The target is a helix-turn-helix transcriptional regulator from the Haloarculaceae, a family of salt-loving archaea.

Target sequence: MATDTKPEDPSDEAHVTDEHVLVSVLGDHPKTKILATFVGNPEMDFNVTEIADYANLKRDTVYKYLDTLKGWGLIEETRRVGNSQMYALNTENDANEAFAKFEWELLTHLGDKEQAGELDDQNNPLP

The binder is a nanobody (VHH), which starts as: QVQLVESGGGLVQPGRSLRLSCAASGYFMIVMGEAWYRQAPGKQRELVASIQEMLKLNYADSVKGRFTISRDNGKNTVYLQMNSLKPEDTAVYYCNVKVTSYWGQGTQVTVSS

Co-folded model of the target and the binder:
Amino acid sequence: MATDTKPEDPSDEAHVTDEHVLVSVLGDHPKTKILATFVGNPEMDFNVTEIADYANLKRDTVYKYLDTLKGWGLIEETRRVGNSQMYALNTENDANEAFAKFEWELLTHLGDKEQAGELDDQNNPLP
Amino acid sequence: QVQLVESGGGLVQPGRSLRLSCAASGYFMIVMGEAWYRQAPGKQRELVASIQEMLKLNYADSVKGRFTISRDNGKNTVYLQMNSLKPEDTAVYYCNVKVTSYWGQGTQVTVSS
């Protein structure tokens, strides 16, 4: 039984964060991938399986870094659904706001350069 | 890559409503600057509504209070609900996502008596 409220394996590889602009610019680290998932969907909460799928990480890796991000107050527990703990972005944290703004400005800047033909195919971090 | 398909346009009388849809494929709903633009004959393309970081919403002054932009993560779709339509809203409406410079064919909205 798949959830109907979020994209599930639609046979489209673009649903994972490996190709996300933040990963391209800041580097491929589990914390970056997890944060990118949440910042891109500030209205949603996710269980560990969903985070692992979206971030393209093993569950053990997600548990480890989720504990860290929760401890820093960037991610918070929301509710339980059956045996699953759900997690969401702490939208009251100014660091998350700043990080989302950084992503927005980065996408805007790179999108403008691409539209102007100023990005080299080999150095284009947009997906 | 990302493909965007607009739909929901048509011919309507003034005061009526339409809901435009923009279905995206090849892209998961990470905040990427979803927006609606419109272009009337002989005019420049103008921004109508956008979803910005942390789901902050931005609207052109001419449509505030009448149009609402929204998204449905489960369907990977962005909507523009257009209420109280006026003849001045007649245009081809385009959706856009900032990670791509794709501008599809758009969907025609005509508001006429």

The site spans a helical face of the target from Glu97 to Gly111, a neighboring patch around Pro42 and Tyr54, and residues toward both ends of the chain. Initially, the nanobody's CDR2 covers target Pro42, Ala100 and Trp104, CDR1 reaches target Tyr54, and CDR3 meets target Trp104 and Leu107. Numbering is sequential along each chain and follows no antibody scheme.

Structures and outcomes here are computed, not measured, with each effect reflecting how a structure predictor rates the interface.

## Gly33Phe/Ser101Asp

Gly33Phe/Ser101Asp is predicted to bind worse than the starting design. Originally, Gly33 in CDR1 grazes target Trp104, and Ser101 in CDR3 grazes target Glu114. The mutant cannot be placed reliably, so crowding by the ring and repulsion between the acids are only possibilities.

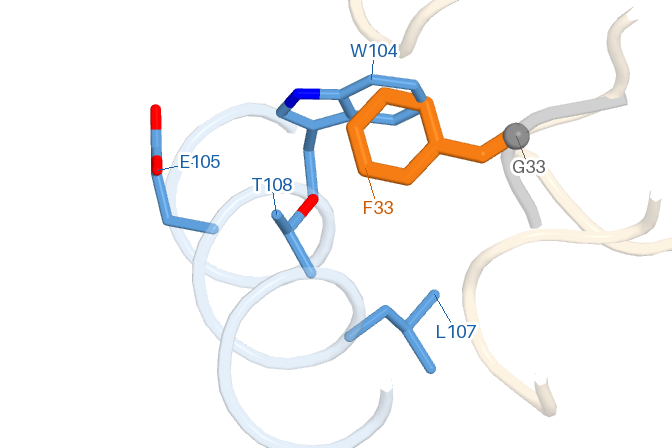
Gly33Phe overlaid on the earlier pose near target Trp104 and Leu107, with the old side chain gray, the new one orange and target residues blue. Dashes in these pictures mark polar contacts in a single prediction; some don't hold up in repeat predictions, and the text doesn't count them.

## Ile30Leu/Lys98Tyr

Ile30Leu/Lys98Tyr is expected to enhance affinity greatly and becomes the running best. In CDR1, Ile30 only brushes target Thr17, His20, Ala36 and Gly40, whereas Leu30 settles against target Tyr54. In CDR3, Lys98 lies against target Trp104, while Tyr98 just reaches target Leu107 in this model. Nonpolar packing by leucine may help, but these contacts hardly explain so large a gain, and neither mutation is isolated.

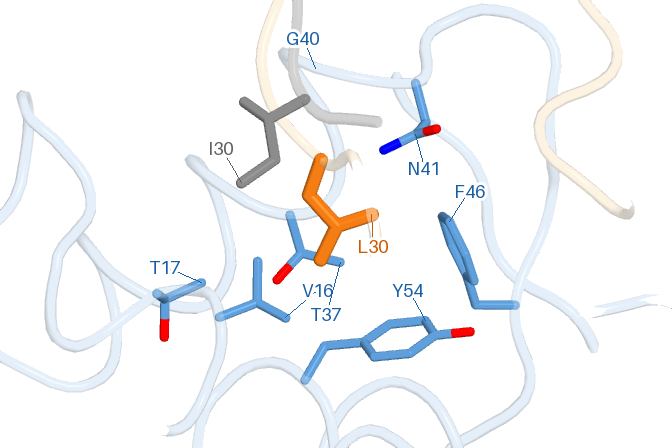
Ile30Leu among target Thr17, Gly40 and Tyr54.

## Phe28Asp

Phe28Asp is a far poorer predicted binder. The CDR1 phenylalanine rests on target Pro7 and Tyr54, and with aspartate no dependable pose emerges. A short, charged side chain is probably ill suited to those rings.

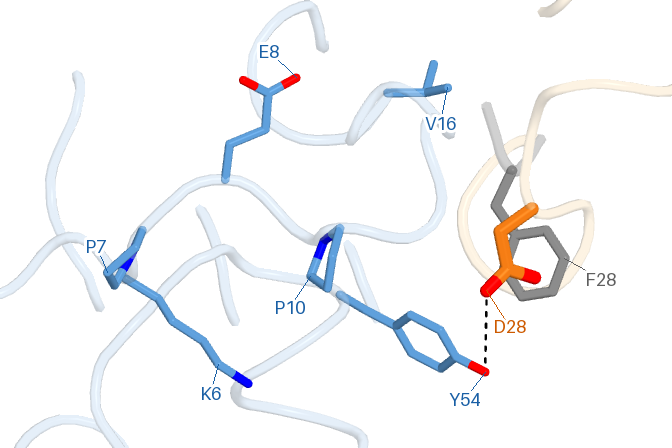
Phe28Asp near target Pro7 and Tyr54.

## Phe28Val/Ser101Val

Phe28Val/Ser101Val is predicted to bind better, and both mutations are carried forward. Val28 gives up the packing against target Pro7 and Tyr54 and only skims target Val16. Val101 replaces serine's faint contact with target Glu114 by packing against target Pro127. That new nonpolar contact may outweigh the loss, and evidently position 28 can do without a ring in this combination.

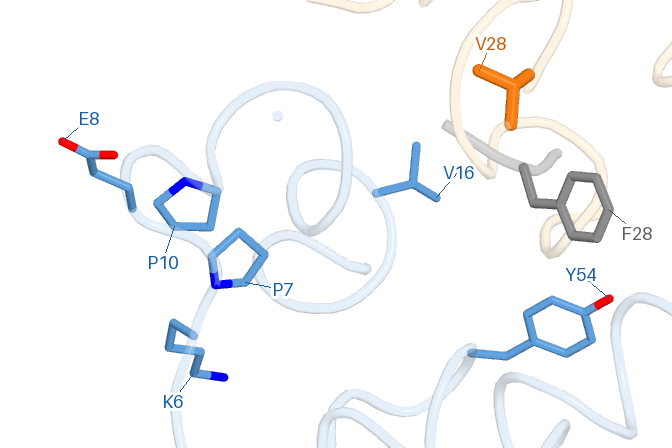
Phe28Val with target Pro7, Val16 and Tyr54.

## Gly33Phe/Met54Arg

Gly33Phe/Met54Arg is computed to be strongly unfavorable. In the running best, Met54 of CDR2 nestles among target Pro42, Leu89, Thr91, Glu97 and Ala100. The mutant has no trustworthy pose. Burying arginine in this largely nonpolar pocket could be costly, but so could adding phenylalanine beside target Trp104.

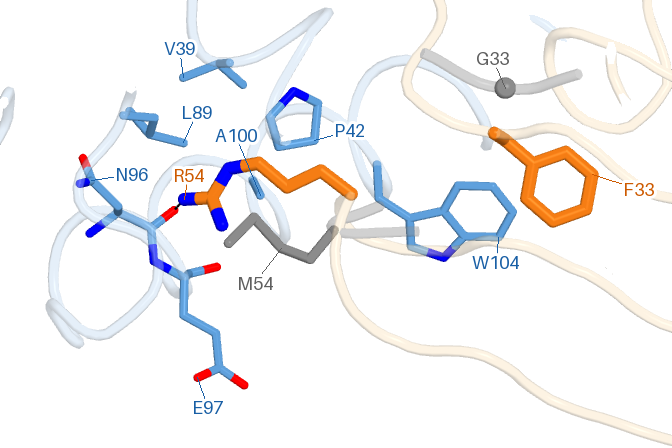
Met54Arg and Gly33Phe with target Pro42, Leu89, Ala100 and Trp104.

## Gly33Asp/Leu55Ser

Gly33Asp/Leu55Ser is expected to be a much weaker binder. Serine removes the CDR2 leucine that covers target Pro42 and Glu43, while aspartate adds charge where glycine approaches target Trp104. Either could hurt, and the modelled complex is too uncertain to say which.

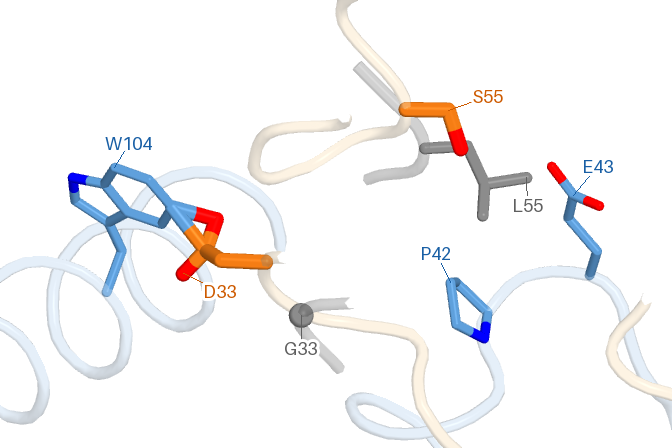
Leu55Ser and Gly33Asp with target Pro42, Glu43 and Trp104.

## Leu30Trp/Glu53Gly

With Leu30Trp/Glu53Gly, the nanobody is predicted to bind far worse. Trp30 keeps target Tyr54 and adds target Thr37, Gly40 and Asn41. Gly53 in CDR2, however, merely grazes target Pro42, losing glutamate's packing against target Ala100, Lys101 and Trp104 and its salt bridge to that lysine. The binder shifts, picking up some contacts but separating its Met32 from target Trp104. The gains apparently cannot make up for the lost helix contacts.

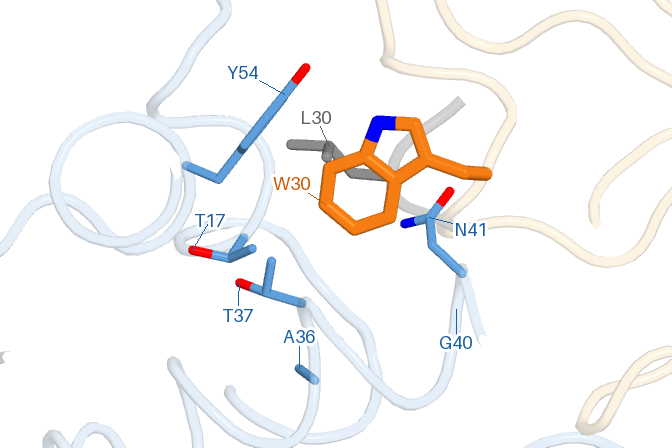
Leu30Trp beside target Thr37, Gly40, Asn41 and Tyr54.

## Leu30Val/Tyr102Thr

Leu30Val/Tyr102Thr is expected to reduce affinity sharply. Position 30 moves from target Tyr54 to target Val16, the former partner of CDR3 Tyr102, and Thr102 finds no lasting contact. As the pose changes, binder Tyr98 loses a hydrogen bond that the running best makes to the backbone of target Val21, and binder Val99 leaves target Trp104. The smaller side chains may let both loops slip.

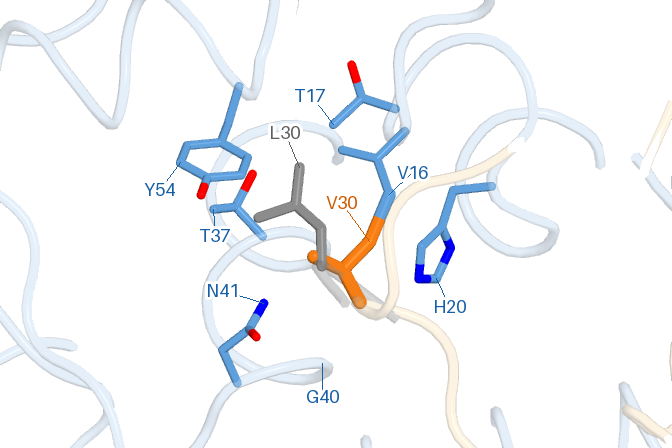
Leu30Val with target Val16 and Tyr54.

## Gly33Ile

Gly33Ile on its own is computed to be highly unfavorable. Isoleucine does pack against target Trp104, which glycine hardly reaches, but the nanobody moves. Binder Met32 leaves target Ala100 and Trp104 for Gly40, and framework Arg71 loses its hydrogen bond to that glycine's backbone. A side chain at 33 seems to displace more valuable contacts, which would fit the earlier mutants at this position.

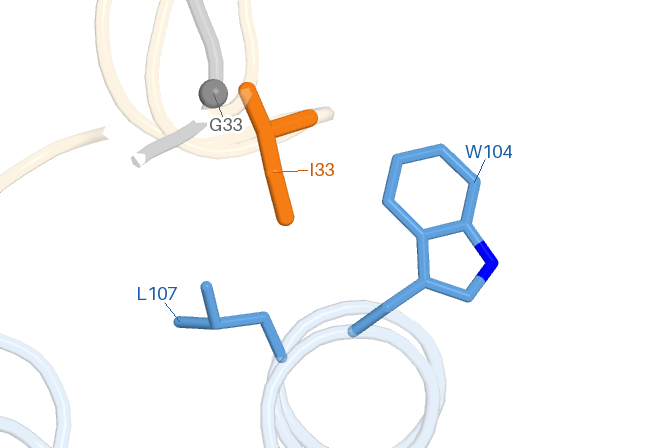
Gly33Ile next to target Trp104 and Leu107.

## Tyr102Gln

Tyr102Gln makes a much poorer predicted binder. Tyrosine's packing against target Val16 gives way to a glancing contact with target Pro127. The pose shifts, and binder Tyr98 loses its hydrogen bonds to target His20 and the Val21 backbone. As with threonine here, the result suggests that the ring at 102 helps position CDR3.

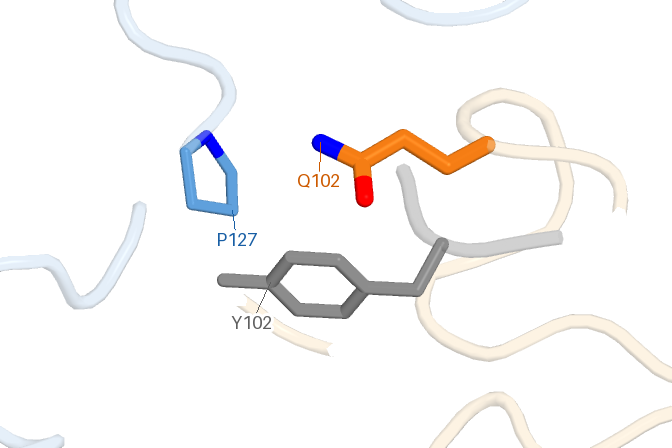
Tyr102Gln near target Pro127, with the earlier binder overlaid on the new pose.

## Tyr98Glu

Tyr98Glu is predicted to bind worse. In the running best, Tyr98 lies against target His20, Val21, Leu107 and Pro127, hydrogen bonding to the histidine and the valine backbone. Glutamate retains only the leucine contact and sits close to target Glu103, so charge repulsion probably compounds the lost interactions.

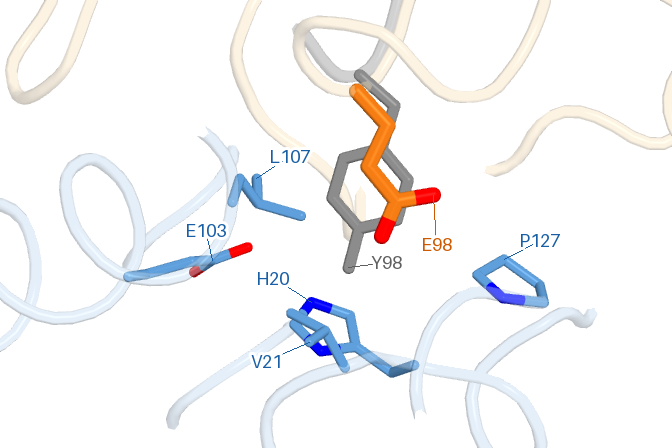
Tyr98Glu among target His20, Val21, Glu103, Leu107 and Pro127.

## Glu53Trp

Glu53Trp is expected to enhance affinity and joins the running best. Tryptophan covers the same target residues as glutamate, Ala100, Lys101 and Trp104, without the salt bridge to the lysine. This patch offers a methyl group, a lysine's hydrocarbon stem and an aromatic ring, so a broad indole plausibly gains more from burial than the ion pair supplies.

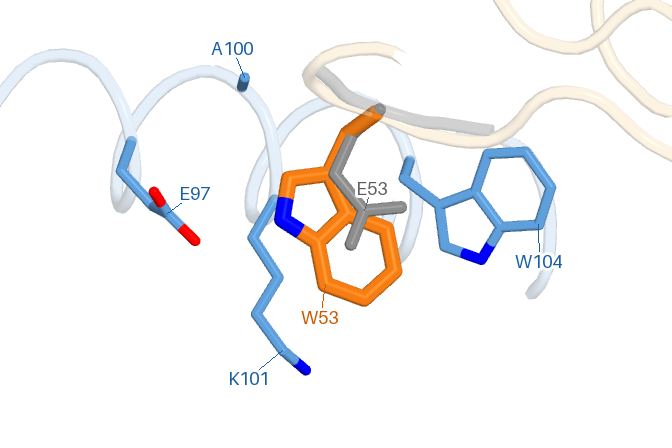
Glu53Trp against target Ala100, Lys101 and Trp104.

## Met32Ala/Val99Leu

Met32Ala/Val99Leu is expected to be a far weaker binder. Met32 in CDR1 spans target Ala100, Glu103 and Trp104, whereas alanine just brushes target Leu107. Leu99 in CDR3 keeps valine's contacts with target Trp104 and Leu107 and adds Thr108. Elsewhere, binder Met29 loses target Tyr54 and binder Thr100 loses target Gly111. Removing methionine from the helix face is the likelier cause, though leucine may contribute.

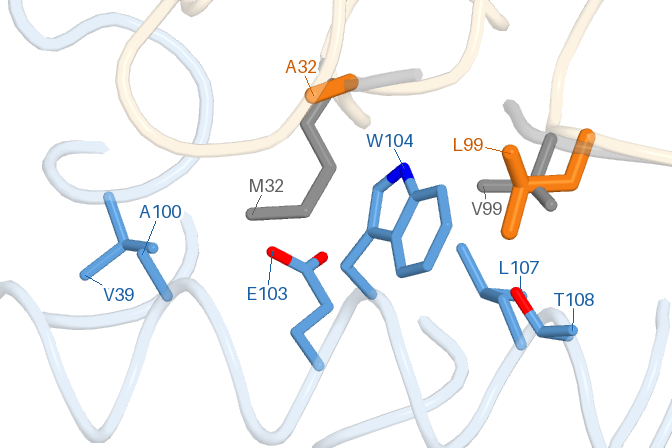
Met32Ala and Val99Leu along target Ala100, Glu103, Trp104, Leu107 and Thr108.

## Trp53Gln/Lys56Trp

Trp53Gln/Lys56Trp is predicted to bind much worse. These CDR2 mutations remove both the indole lying on the target helix and the salt bridge from binder Lys56 to target Glu97. No reliable pose remains to show what the replacements do or which loss matters more.

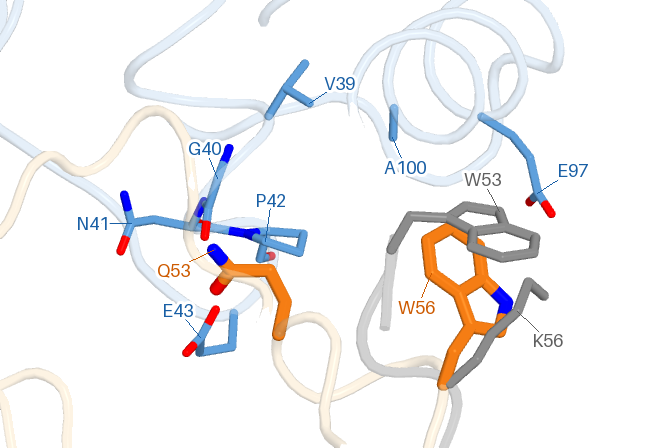
Trp53Gln and Lys56Trp overlaid on the earlier pose, with target Pro42, Glu97 and Ala100.

## Leu30His/Tyr102Ile

Leu30His/Tyr102Ile is computed to be unfavorable. By now, Leu30 only skims target Gly40 and Asn41, and Tyr102 only skims target Pro127. His30 gains packing against target Val16 and a hydrogen bond to target Thr17, while Ile102 has no stable partner. CDR3 picks up target Thr108 and Leu126 but loses Gly111. The contacts do not readily explain the decline.

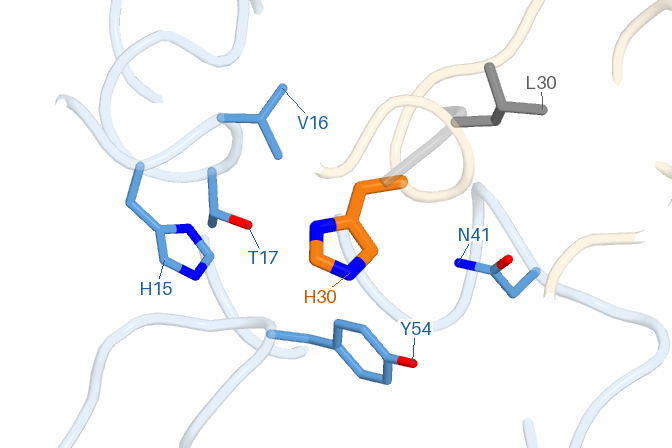
Leu30His near target Val16, Thr17 and Asn41, with the earlier binder overlaid on the new pose.

## Trp53Ser/Met54Leu

Trp53Ser/Met54Leu is expected to reduce affinity greatly. Ser53 keeps target Ala100 but loses Lys101 and Trp104. Leu54 keeps target Pro42, Glu97 and Ala100 but no longer reaches Leu89 or Thr91. Both replacements appear too short for their sites, despite a new hydrogen bond from framework Asn73 to target Glu43.

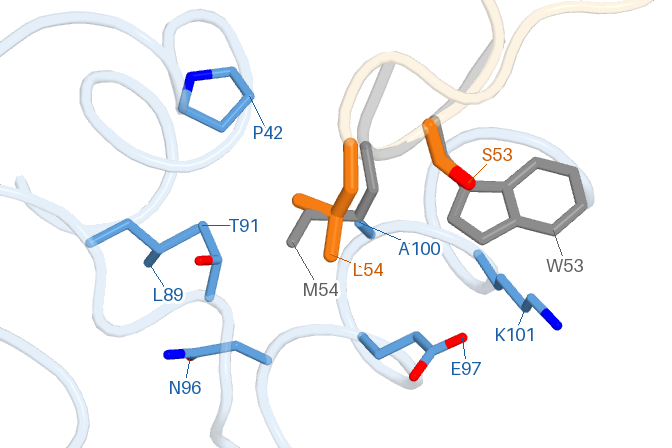
Met54Leu and Trp53Ser with target Pro42, Leu89, Thr91, Ala100 and Lys101.

## Tyr98Phe

Tyr98Phe is a poorer predicted binder. The ring still meets target Leu107 and Pro127, but the running best's hydrogen bonds to target His20, Glu103 and the Val21 backbone disappear, along with packing against the histidine. Since only the hydroxyl is removed, those polar contacts probably account for part of tyrosine's value.

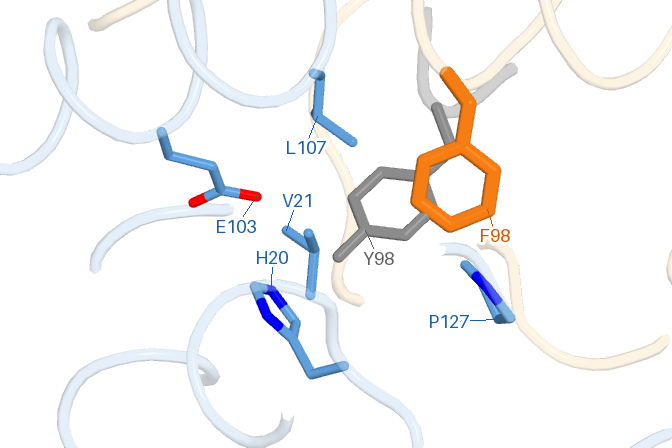
Tyr98Phe among target His20, Val21, Glu103, Leu107 and Pro127.

## Val101Leu

Val101Leu is predicted to bind worse. Both side chains rest on target Pro127, but with leucine the neighboring binder Thr100 comes away from target Gly111. The longer side chain may nudge CDR3 off the helix without finding a new partner.

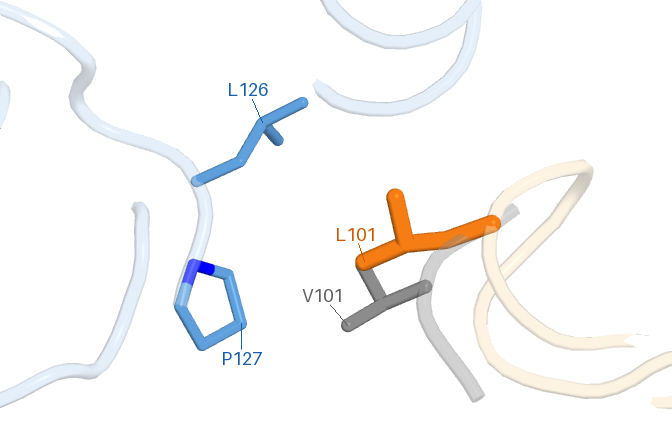
Val101Leu beside target Leu126 and Pro127.

## Gly33Lys/Lys56Ser

Gly33Lys/Lys56Ser is computed to be very unfavorable. It introduces a long, charged side chain where glycine sits by target Trp104 and removes the lysine that pairs with target Glu97. The mutant's placement is uncertain, but crowding at 33 would agree with Gly33Ile, and the missing salt bridge may add to the cost.

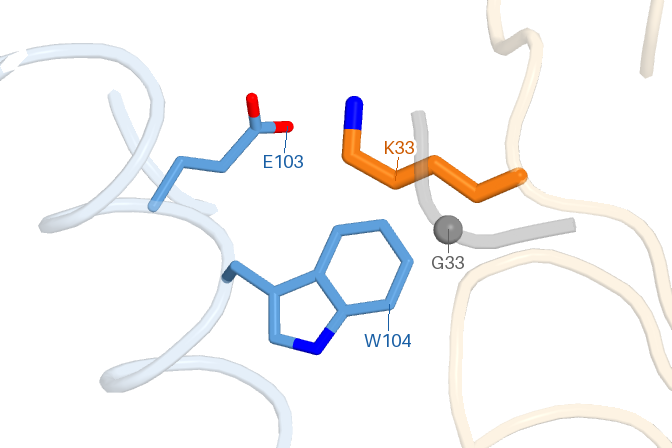
Gly33Lys near target Glu103 and Trp104.

## The overall best and what the target wants

The best design carries Phe28Val/Ile30Leu/Glu53Trp/Lys98Tyr/Ser101Val. It is predicted to bind far better than the start, and its interface is modelled with confidence.

Final sequence: QVQLVESGGGLVQPGRSLRLSCAASGYVMLVMGEAWYRQAPGKQRELVASIQWMLKLNYADSVKGRFTISRDNGKNTVYLQMNSLKPEDTAVYYCNVYVTVYWGQGTQVTVSS

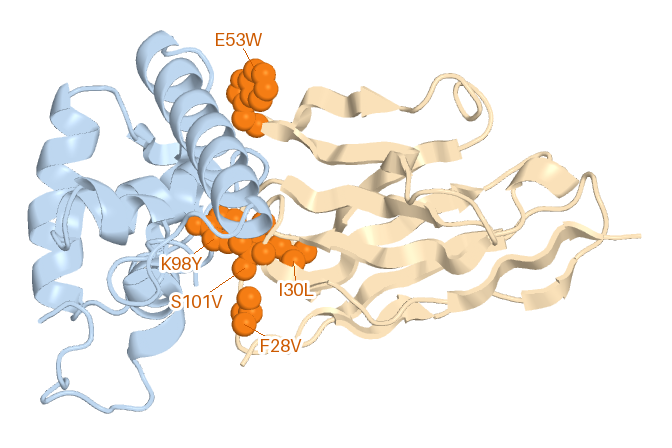
The final complex, with the target pale blue, the binder pale orange and side chains that differ from the start as orange spheres.

The predictions favor broad nonpolar coverage of the target helix around Ala100, Trp104 and Leu107, supplied by binder Met32, Trp53 and Val99. Beside it, the long, flexible binder Met54 reaches target Leu89 and Thr91, and binder Leu55 covers target Pro42. Among these positions, only tryptophan at 53 is supported by a single mutation. Salt bridges from binder Lys56 to target Glu97 and from binder Arg71 to target Glu43 flank this core, while binder Tyr27 and Met29 cover target Val16 and Tyr54, respectively.

In CDR3, the predictions favor tyrosine at 98, whose ring packs while its hydroxyl bonds to the target around His20, Val21 and Glu103. They also favor a compact valine at 101 against target Pro127, and tyrosine at 102, possibly as a support for the loop.

They argue against replacing binder Gly33, putting an acid at 28 or 98, lengthening 101 to leucine and, on the evidence of paired mutations, shortening 32, 53 or 54. A new local contact tends not to pay when it pulls the rest of the nanobody away from these anchors.